One aromatic ring gives this site its character: a tyrosine on a helix otherwise crowded with arginine, lysine and glutamine, with a glutamate close by. The target is CsgE, a curli production assembly/transport protein from Salinibacter ruber, and the chain used here may be only one domain of it. The binder is a 71-residue minibinder that lays two helices against the site. All structures here are computed models, and whether an edit helps or hurts binding is likewise a computed prediction that no experiment has checked.

Target sequence: MKKGISVAGLIIDRTHSVIGRDFQDAFNDHWTEPEGVSSFTIRIDEQPLPQFGSKIQVSVEGTTLFQAQLRPEYQRIRKAARQAAARTRYYLQEFYEPREVY
Starting binder sequence: SPVQKAIDKTSDIKDELTDILEDLIDELKEEDKKNGKKSKKAKEIAKKISTVIKQLDFYEAILEKLLALQQ

The two are predicted to dock like this:
Amino acid sequence: MKKGISVAGLIIDRTHSVIGRDFQDAFNDHWTEPEGVSSFTIRIDEQPLPQFGSKIQVSVEGTTLFQAQLRPEYQRIRKAARQAAARTRYYLQEFYEPREVY
Amino acid sequence: SPVQKAIDKTSDIKDELTDILEDLIDELKEEDKKNGKKSKKAKEIAKKISTVIKQLDFYEAILEKLLALQQ
């Protein structure tokens, strides 16, 4: 199980198959830190869908921002990851209010 | 199967909408750089982005229900 950690926030990787690994790697490749936003946690979850690949879900602190049914088709996985990163970054930039821990 | 066909169609729509979103985000960044976020054009682009996000939220909800049927 891989964990992603960033200076501005945290990326928690809960993927465990080649589909999820490729998605995580591509997500990280496309990820650009949102400006002026910190203390966020991004979760990348994978759920096997026997015969149908995997469901990939990207969320920020309980808010689902992206879902896809993915098969082990590298170019489609990379496109999905780019899309997820763009959607997530925009959400963090425009709508996210960091939760106070104290 | 009918569920899988609906998943494929919903996924295609989401894919297209997200490509549009990415283009609009890039367009907004360029307009902000040139004329600031408060320009008339920047506000028009931001409004288009808001509309696309609402459409994406709708199709995300549909996709979640369809994927639950695959389980």

The tyrosine is the target's Tyr90. In the starting model, the binder's Ile25, Ile49 and Ile53 pack against it. Along the binder's first helix, acidic residues face the target's basic ones: Asp19 forms salt bridges with Lys79 and Arg82, and Glu22 pairs with Arg82. On the second helix, Asp57 pairs with the target's Arg87, while Leu67 rests on its Gln69. One contact looks awkward, with the binder's Lys29 close to the target's Arg89, positive beside positive. Each variant below is built on the template, the best design so far, and replaces it only if it is predicted to bind better.

The first variant combines I53M and E60Q, both on the binder's second helix. Ile53 packs on the target's Tyr90, and Glu60 makes only slight contact with its Gln67. Binding with this pair worsens by a wide margin in the prediction, and the template stays. The model finds no placement it can trust, so there are no new contacts to interpret and no way to divide the blame between the two edits.

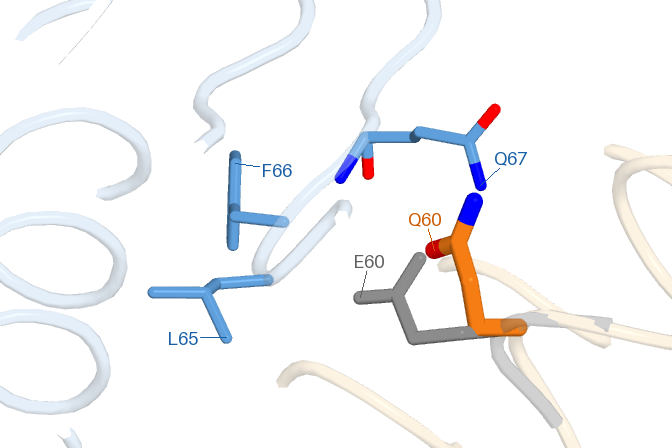
E60Q on the binder, modelled in the earlier design's position, near the target's Leu65, Phe66 and Gln67. Throughout, dashed lines are the polar contacts of just the one model drawn; the discussion ignores those that don't recur across predictions.

Next comes A46R, also on the second helix, where Ala46 has no steady contact with the target. For the A46R variant, the predicted strength of binding grows, and Arg46 is carried forward in the new template. The arginine forms a salt bridge with the target's Glu94. Opposite charges plausibly account for the gain, even though the binder's own Asp32 now sits near the same glutamate, negative beside negative.

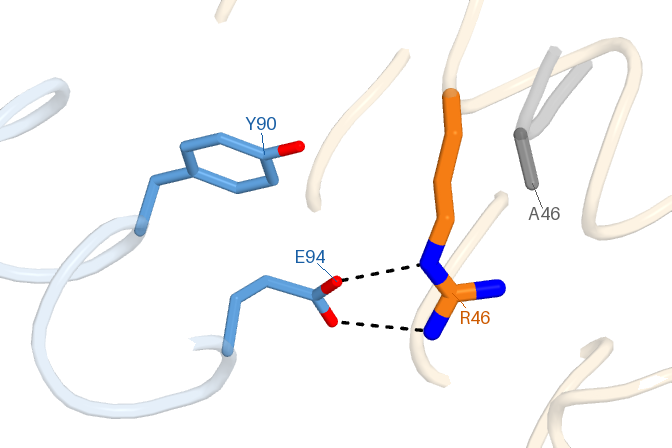
A46R on the binder, with the target's Tyr90 and Glu94.

D12N and R46F are then made together. Asp12, on the first helix, has no steady target contact, while Arg46 holds the salt bridge with the target's Glu94. The D12N and R46F variant should, by prediction, bind the target far less tightly than the template, which is kept. Once more no reliable placement emerges. Phenylalanine cannot replace arginine's charge pairing with Glu94, which may contribute, but the second edit leaves the cause open.

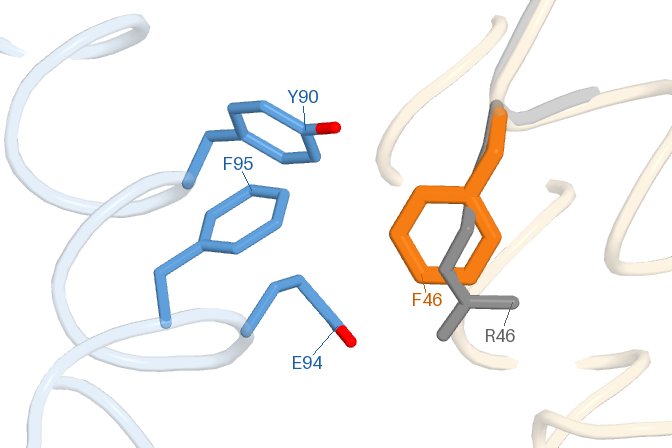
R46F on the binder, with the target's Tyr90, Glu94 and Phe95.

Here E22V is examined. Glu22, in the middle of the first helix, packs on the target's Arg82 and forms a salt bridge with it. Binding to the target is predicted to be diminished by the edit, and the template stays. Val22 only grazes Arg82 and Ala86, and the whole binder shifts. Gln4 now packs on the target's Phe52 and hydrogen-bonds to Gln69, and Lys14 hydrogen-bonds to the backbone of Gln67. In exchange, Asp19 loses its salt bridge with Arg82, Ile25 its packing on Ala86, and Leu56 its packing on Gln83. A likely reason is size: valine is too short to cover Arg82 as glutamate does.

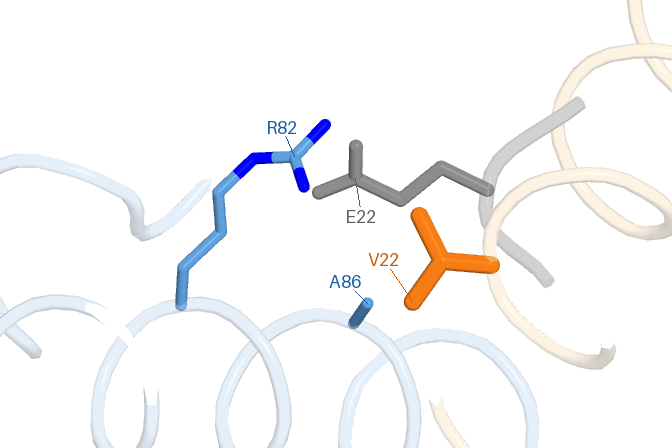
E22V on the binder, with the target's Arg82 and Ala86.

The K14I variant changes a first-helix lysine that lightly touches the target's Gln83. Binding with K14I worsens in the prediction, so Lys14 is retained. Ile14 touches Gln83 just as lightly. The visible change is at the binder's Glu60, which gains a hydrogen bond to Gln83 but gives up its packing on the target's Ala68 and its hydrogen bond to the backbone of Gln69. These contacts do not clearly explain the loss.

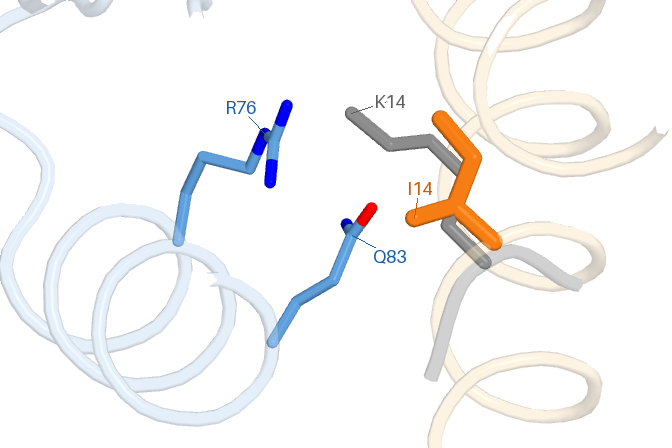
K14I on the binder, with the target's Arg76 and Gln83.

I7M and L56Q are tried as a pair. Ile7 has no steady contact with the target, whereas Leu56, on the second helix, packs on its Gln83. For the I7M and L56Q variant, the strength of binding shrinks in the prediction, and neither edit is kept. Met7 still lacks a steady contact, and Gln56 still packs on Gln83. With the listed contacts unchanged, the model gives no reason for the drop and no way to assign it to one edit.

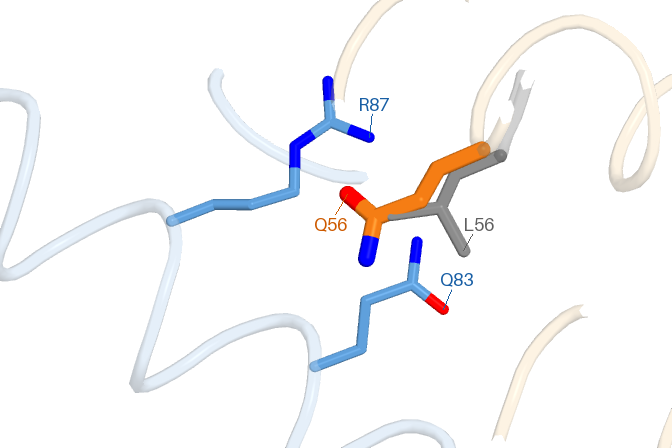
L56Q on the binder, with the target's Gln83 and Arg87.

The following variant joins E22D to R46Y. Glu22 packs on and pairs with the target's Arg82, and Arg46 pairs with its Glu94. The E22D and R46Y variant is expected to bind the target far less tightly than the template, which remains in place. The model again settles on no trustworthy placement. Aspartate keeps the negative charge on a shorter side chain, while tyrosine gives up the positive one; either change could matter, and the pair cannot separate them.

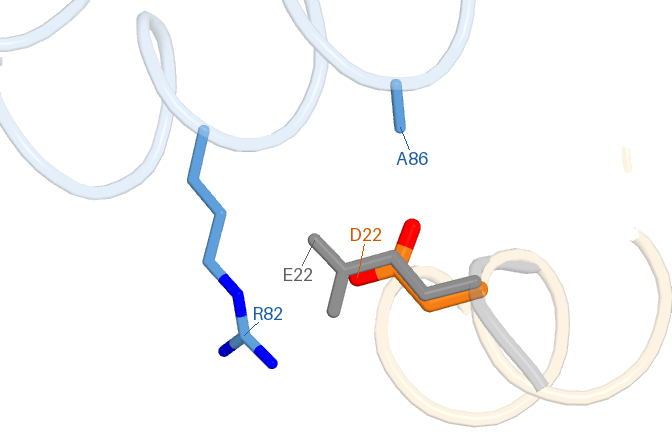
E22D on the binder, modelled in the earlier design's position, with the target's Arg82 and Ala86.

Here R46Q and Q71L are examined together. Arg46 holds its salt bridge with the target's Glu94, and Gln71, at the binder's loose C-terminal end, lightly touches Phe52. Binding to the target is predicted to be essentially unaffected by the pair, and the template is kept. Gln46 hydrogen-bonds to Glu94, and Leu71 packs on the target's Gln51 and Phe52. The binder's Lys37 also gains a hydrogen bond to the backbone of Gln93, and Asp32 is no longer close to Glu94. The new contacts may offset the lost salt bridge.

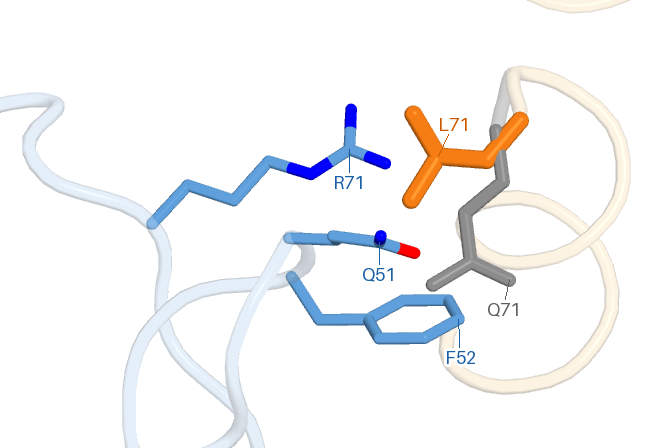
Q71L on the binder, with the target's Gln51, Phe52 and Arg71.

D32H and L56N come next. Asp32, near the end of the first helix, sits close to the target's Glu94 with the same charge, and Leu56 packs on Gln83. Binding with this pair worsens greatly in the prediction, and both original residues stay. His32 makes only light contact with Glu94, Asn56 still packs on Gln83, and the binder's Thr18 gains a hydrogen bond to Gln83. Meanwhile Ile53 loses its packing on the target's Tyr90. That lost hydrophobic contact may be part of the problem, though the two edits cannot be told apart.

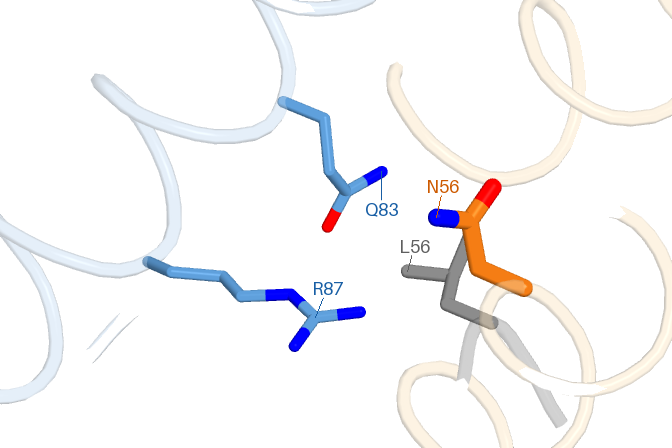
L56N on the binder, with the target's Gln83 and Arg87.

The E60L variant replaces a glutamate that packs on the target's Ala68 and hydrogen-bonds to the backbone of Gln69. For the E60L variant, the predicted strength of binding persists, and the template is unchanged. The binder shifts, and the backbone of Leu60 hydrogen-bonds to the target's Gln67. Elsewhere on the binder, Gln4 hydrogen-bonds to Gln69, Asp19 hydrogen-bonds to Gln83, and Glu22 packs on Gln83. Lost are Asp15's packing on Lys79, Glu22's on Arg82 and Ile25's on Ala86. The new polar contacts may roughly repay those losses.

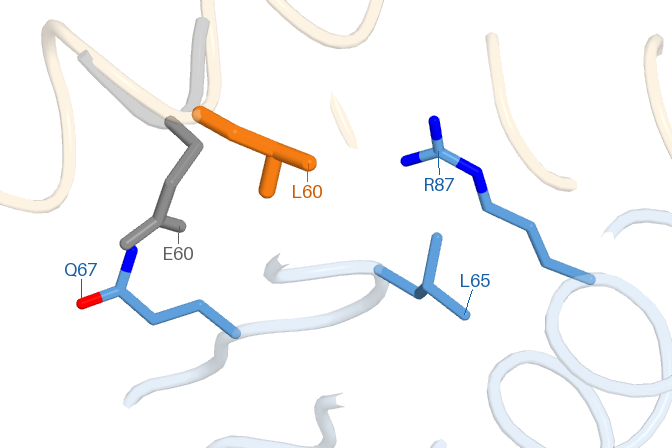
E60L on the binder, with the target's Leu65, Gln67 and Arg87.

Q70E concerns the end of the second helix, where Gln70 hydrogen-bonds to the target's Arg71. The Q70E variant should bind the target about as well as the template, according to the prediction, and the template stays. Glu70 forms a salt bridge with Arg71. An acid suits an arginine, but here the charged contact appears to be worth no more than the hydrogen bond it replaces.

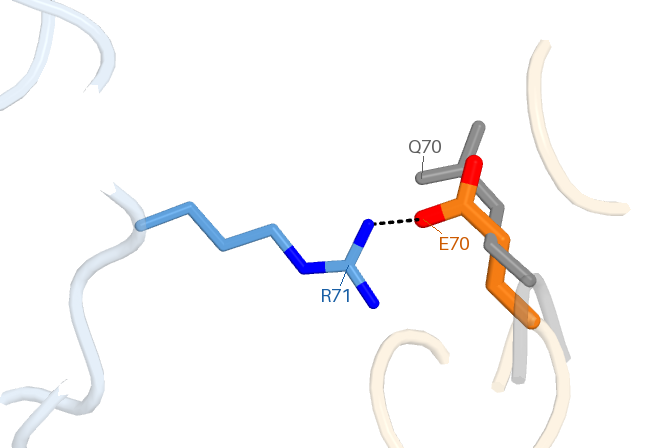
Q70E on the binder, with the target's Arg71.

Here Q71M is examined. Gln71 lightly touches the target's Phe52. Binding to the target is predicted to be unaffected by the edit, so Gln71 remains. Met71 touches Phe52 just as lightly, and the binder's Asp15 gains a salt bridge with Lys79. The unchanged local contact fits the unchanged prediction, although the extra salt bridge brings no visible benefit.

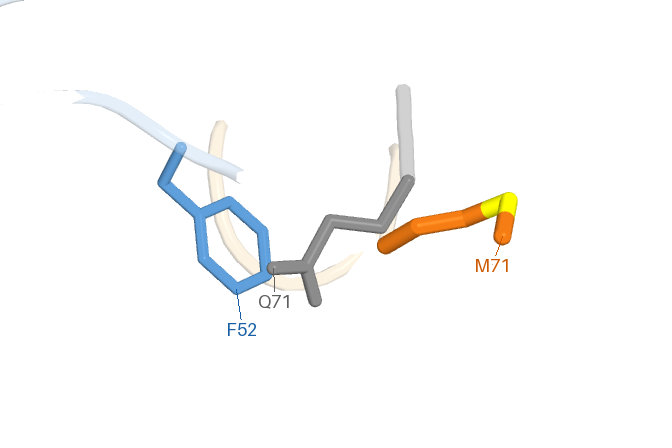
Q71M on the binder, with the target's Phe52.

S11D and E22M are made together on the first helix. Ser11 hydrogen-bonds to the target's Arg76, and Glu22 packs on and pairs with Arg82. Binding with S11D and E22M improves in the prediction, and both edits are carried forward alongside Arg46. Asp11 packs on Arg76 and forms salt bridges with both Arg76 and Lys79. Met22 gives up the charge pairing but packs on Arg82 and Ala86. Elsewhere, the binder's Gln71 now packs on Phe52, while Ile25 loses its packing on Ala86. A new negative charge beside two positive ones is a plausible source of the gain, but the credit belongs to the pair.

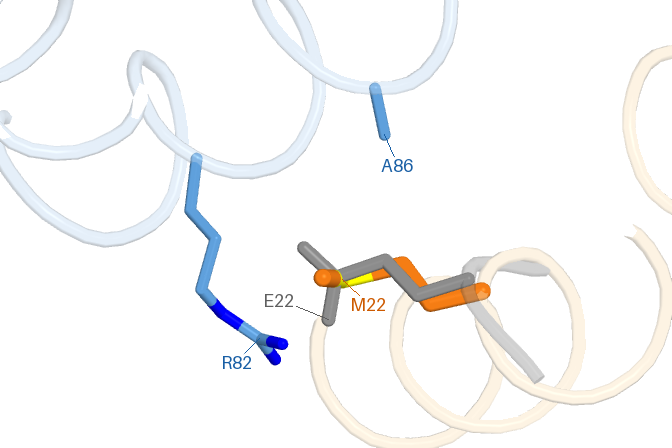
E22M on the binder, with the target's Arg82 and Ala86.

The D11L variant replaces the aspartate that now pairs with the target's Arg76 and Lys79. For the D11L variant, the strength of binding shrinks in the prediction, and Asp11 stays. Leu11 still packs on Arg76 but cannot form a salt bridge. Nearby acids on the binder partly step in, with Asp12 and Asp15 both pairing with Arg76, and Thr18 hydrogen-bonds to Gln83. But Asp15 loses its salt bridge with Arg82, Thr18 its packing on Arg82, and Ile25 its packing on Tyr90. The missing charge at position 11 is the likely cause.

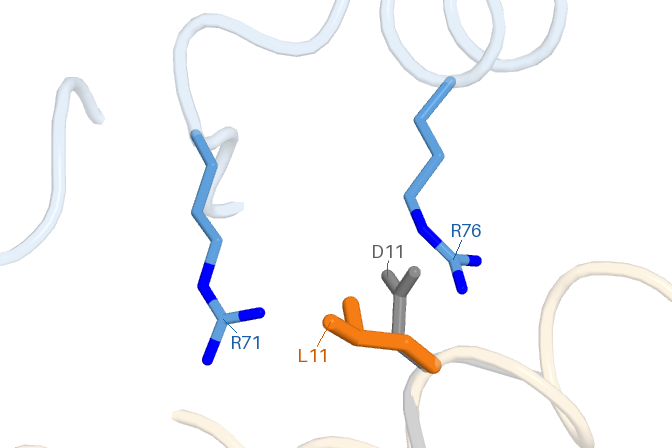
D11L on the binder, with the target's Arg71 and Arg76.

K5I is then combined with D11L. Lys5 has no steady target contact, and Asp11 has the packing and salt bridges just described. The K5I and D11L variant is predicted to bind the target less tightly than the template, which is kept. Ile5 also finds no steady contact, and Leu11 again only packs on Arg76. As before, Asp12 and Asp15 pair with Arg76 and Thr18 hydrogen-bonds to Gln83, while Asp15 and Thr18 lose their contacts with Arg82. The binder's Glu64 also loses its hydrogen bond to Gln67. The result agrees with losing the charge at position 11, and says little about position 5.

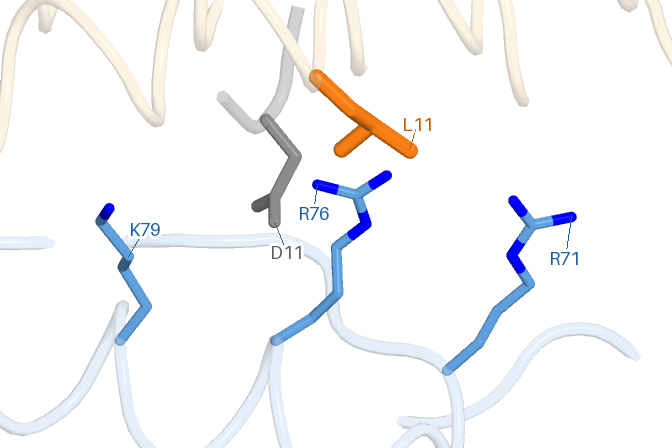
D11L on the binder, made alongside K5I, with the target's Arg71, Arg76 and Lys79.

Here K14R and L28I are examined together. Lys14 lightly touches the target's Gln83, and Leu28 lightly touches Tyr90 and Glu94. Binding to the target is predicted to be about the same with the pair, and the template stays. Arg14 hydrogen-bonds to the backbone of Gln69, while Ile28 has no steady contact. The binder shifts so that Asp8 and Asp11 pair with Arg71, but Asp11 moves near Glu73 and gives up Arg76 and Lys79, and Asp15 loses its salt bridge with Arg82. One set of charge pairs seems to substitute for another.

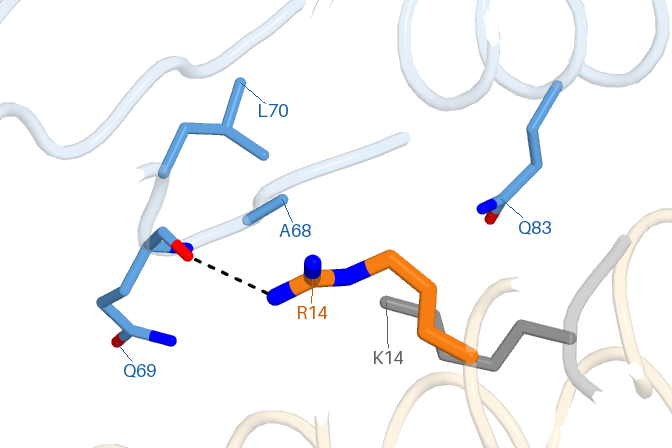
K14R on the binder, with the target's Ala68, Gln69, Leu70 and Gln83.

L56Q returns, this time with E60I. Leu56 packs on the target's Gln83, and Glu60 packs on Ala68 and hydrogen-bonds to the backbone of Gln69. Binding with L56Q and E60I worsens sharply in the prediction, and neither edit is kept. Gln56 only brushes Arg87, and Ile60 packs on Gln67. As the binder shifts, Asp15 and Asp19 pair with Lys79 and Asp19 hydrogen-bonds to Gln83, but Asp11 loses its packing on Arg76 and its salt bridge with Lys79, and Asp15 loses its salt bridge with Arg82. Weaker packing at position 56 may contribute, but the pair hides each edit's share.

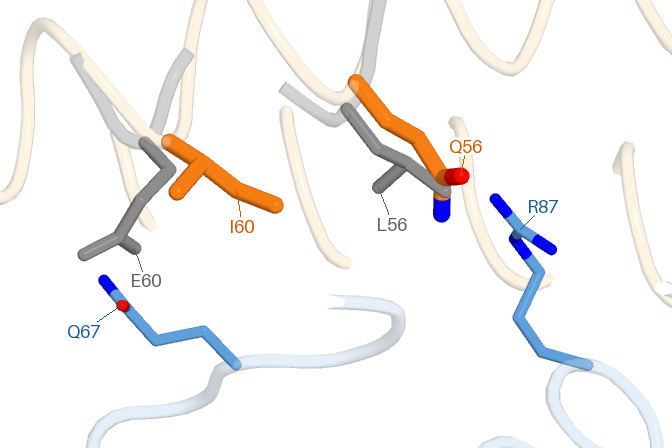
L56Q and E60I on the binder, with the target's Gln67 and Arg87.

D15N alters a first-helix aspartate that packs on the target's Lys79 and forms a salt bridge with Arg82, to which its backbone also hydrogen-bonds. For the D15N variant, the strength of binding shrinks greatly in the prediction, and Asp15 stays. Asn15 still packs on Lys79 and hydrogen-bonds to Gln83, but the contacts with Arg82 are gone, and the binder's Gln71 no longer packs on Phe52. Asparagine is nearly the same size as aspartate but uncharged, so the lost negative charge is the likeliest reason.

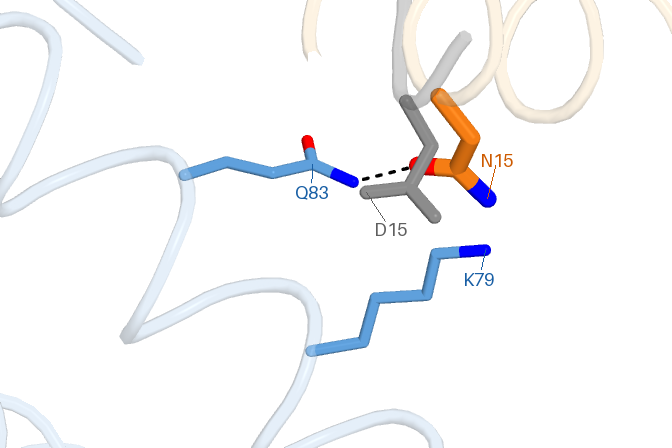
D15N on the binder, with the target's Lys79 and Gln83.

L67N sits near the end of the second helix, where Leu67 packs on the target's Gln69 and Arg71. The L67N variant should bind the target about as well as the template, in the prediction, and Leu67 is kept. Asn67 packs on Phe52 and hydrogen-bonds to Gln69. A polar side chain has a suitable polar partner here, which may make up for the lost packing.

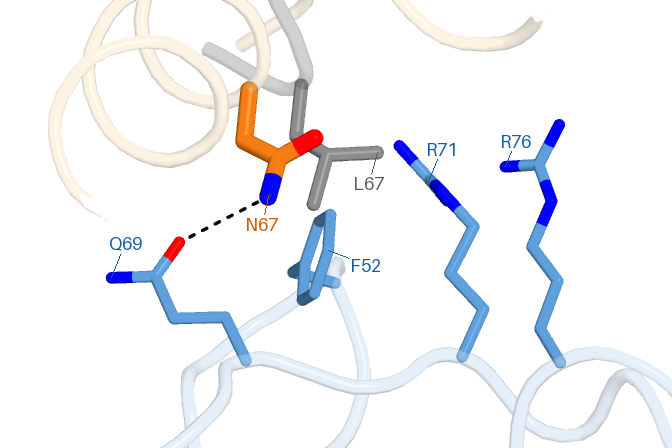
L67N on the binder, with the target's Phe52, Gln69, Arg71 and Arg76.

The best design overall is therefore the template carrying A46R, S11D and E22M, and it is predicted to bind far better than the starting design.

Final binder sequence: SPVQKAIDKTDDIKDELTDILMDLIDELKEEDKKNGKKSKKAKEIRKKISTVIKQLDFYEAILEKLLALQQ

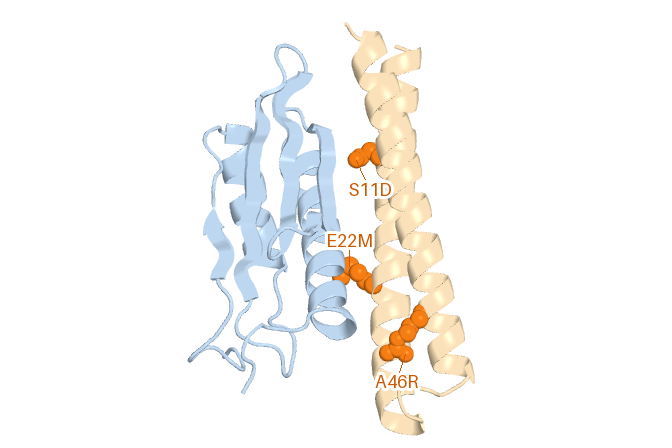
The whole final complex, with the target in pale blue, the binder in pale orange and the side chains that differ from the start as orange spheres.

What the predictions favor on this target is, first, negative charge along the binder's first helix, facing Arg76, Lys79 and Arg82. Position 15 is the clearest case, since removing only its charge costs a great deal. Position 11 favors aspartate over leucine; its advantage over serine was seen only together with E22M. Asp12 and Asp19 also form salt bridges in the final model, but Asp12 was changed only within a pair and Asp19 never.

Position 22 seems to want a side chain long enough to cover Arg82. Methionine does well there alongside S11D, valine alone does worse, and aspartate fails in a pair. Position 46 favors arginine over alanine, facing Glu94. Glutamine held up there in a pair, while phenylalanine and tyrosine each appeared in variants that fared far worse.

Around Tyr90, the model relies on Ile25, Ile49 and Ile53. Keeping them is the cautious choice, though only position 53 was edited, and only within a pair. Leu56 also deserves caution: every polar replacement there came in a losing variant, always with a second edit. At position 14, isoleucine is unfavorable, while arginine was tolerated alongside L28I.

The far end of the second helix is more forgiving. Single edits at positions 60, 67, 70 and 71 left predicted binding about the same, although E60Q and E60I both appeared in pairs that fared far worse. Two like-charge contacts remain, Lys29 near Arg89 and Asp32 near Glu94. The first is untested, and the second was changed only alongside L56N, so neither is settled. The main things to avoid are neutralizing the acids that face the basic patch and shortening the side chain that covers Arg82.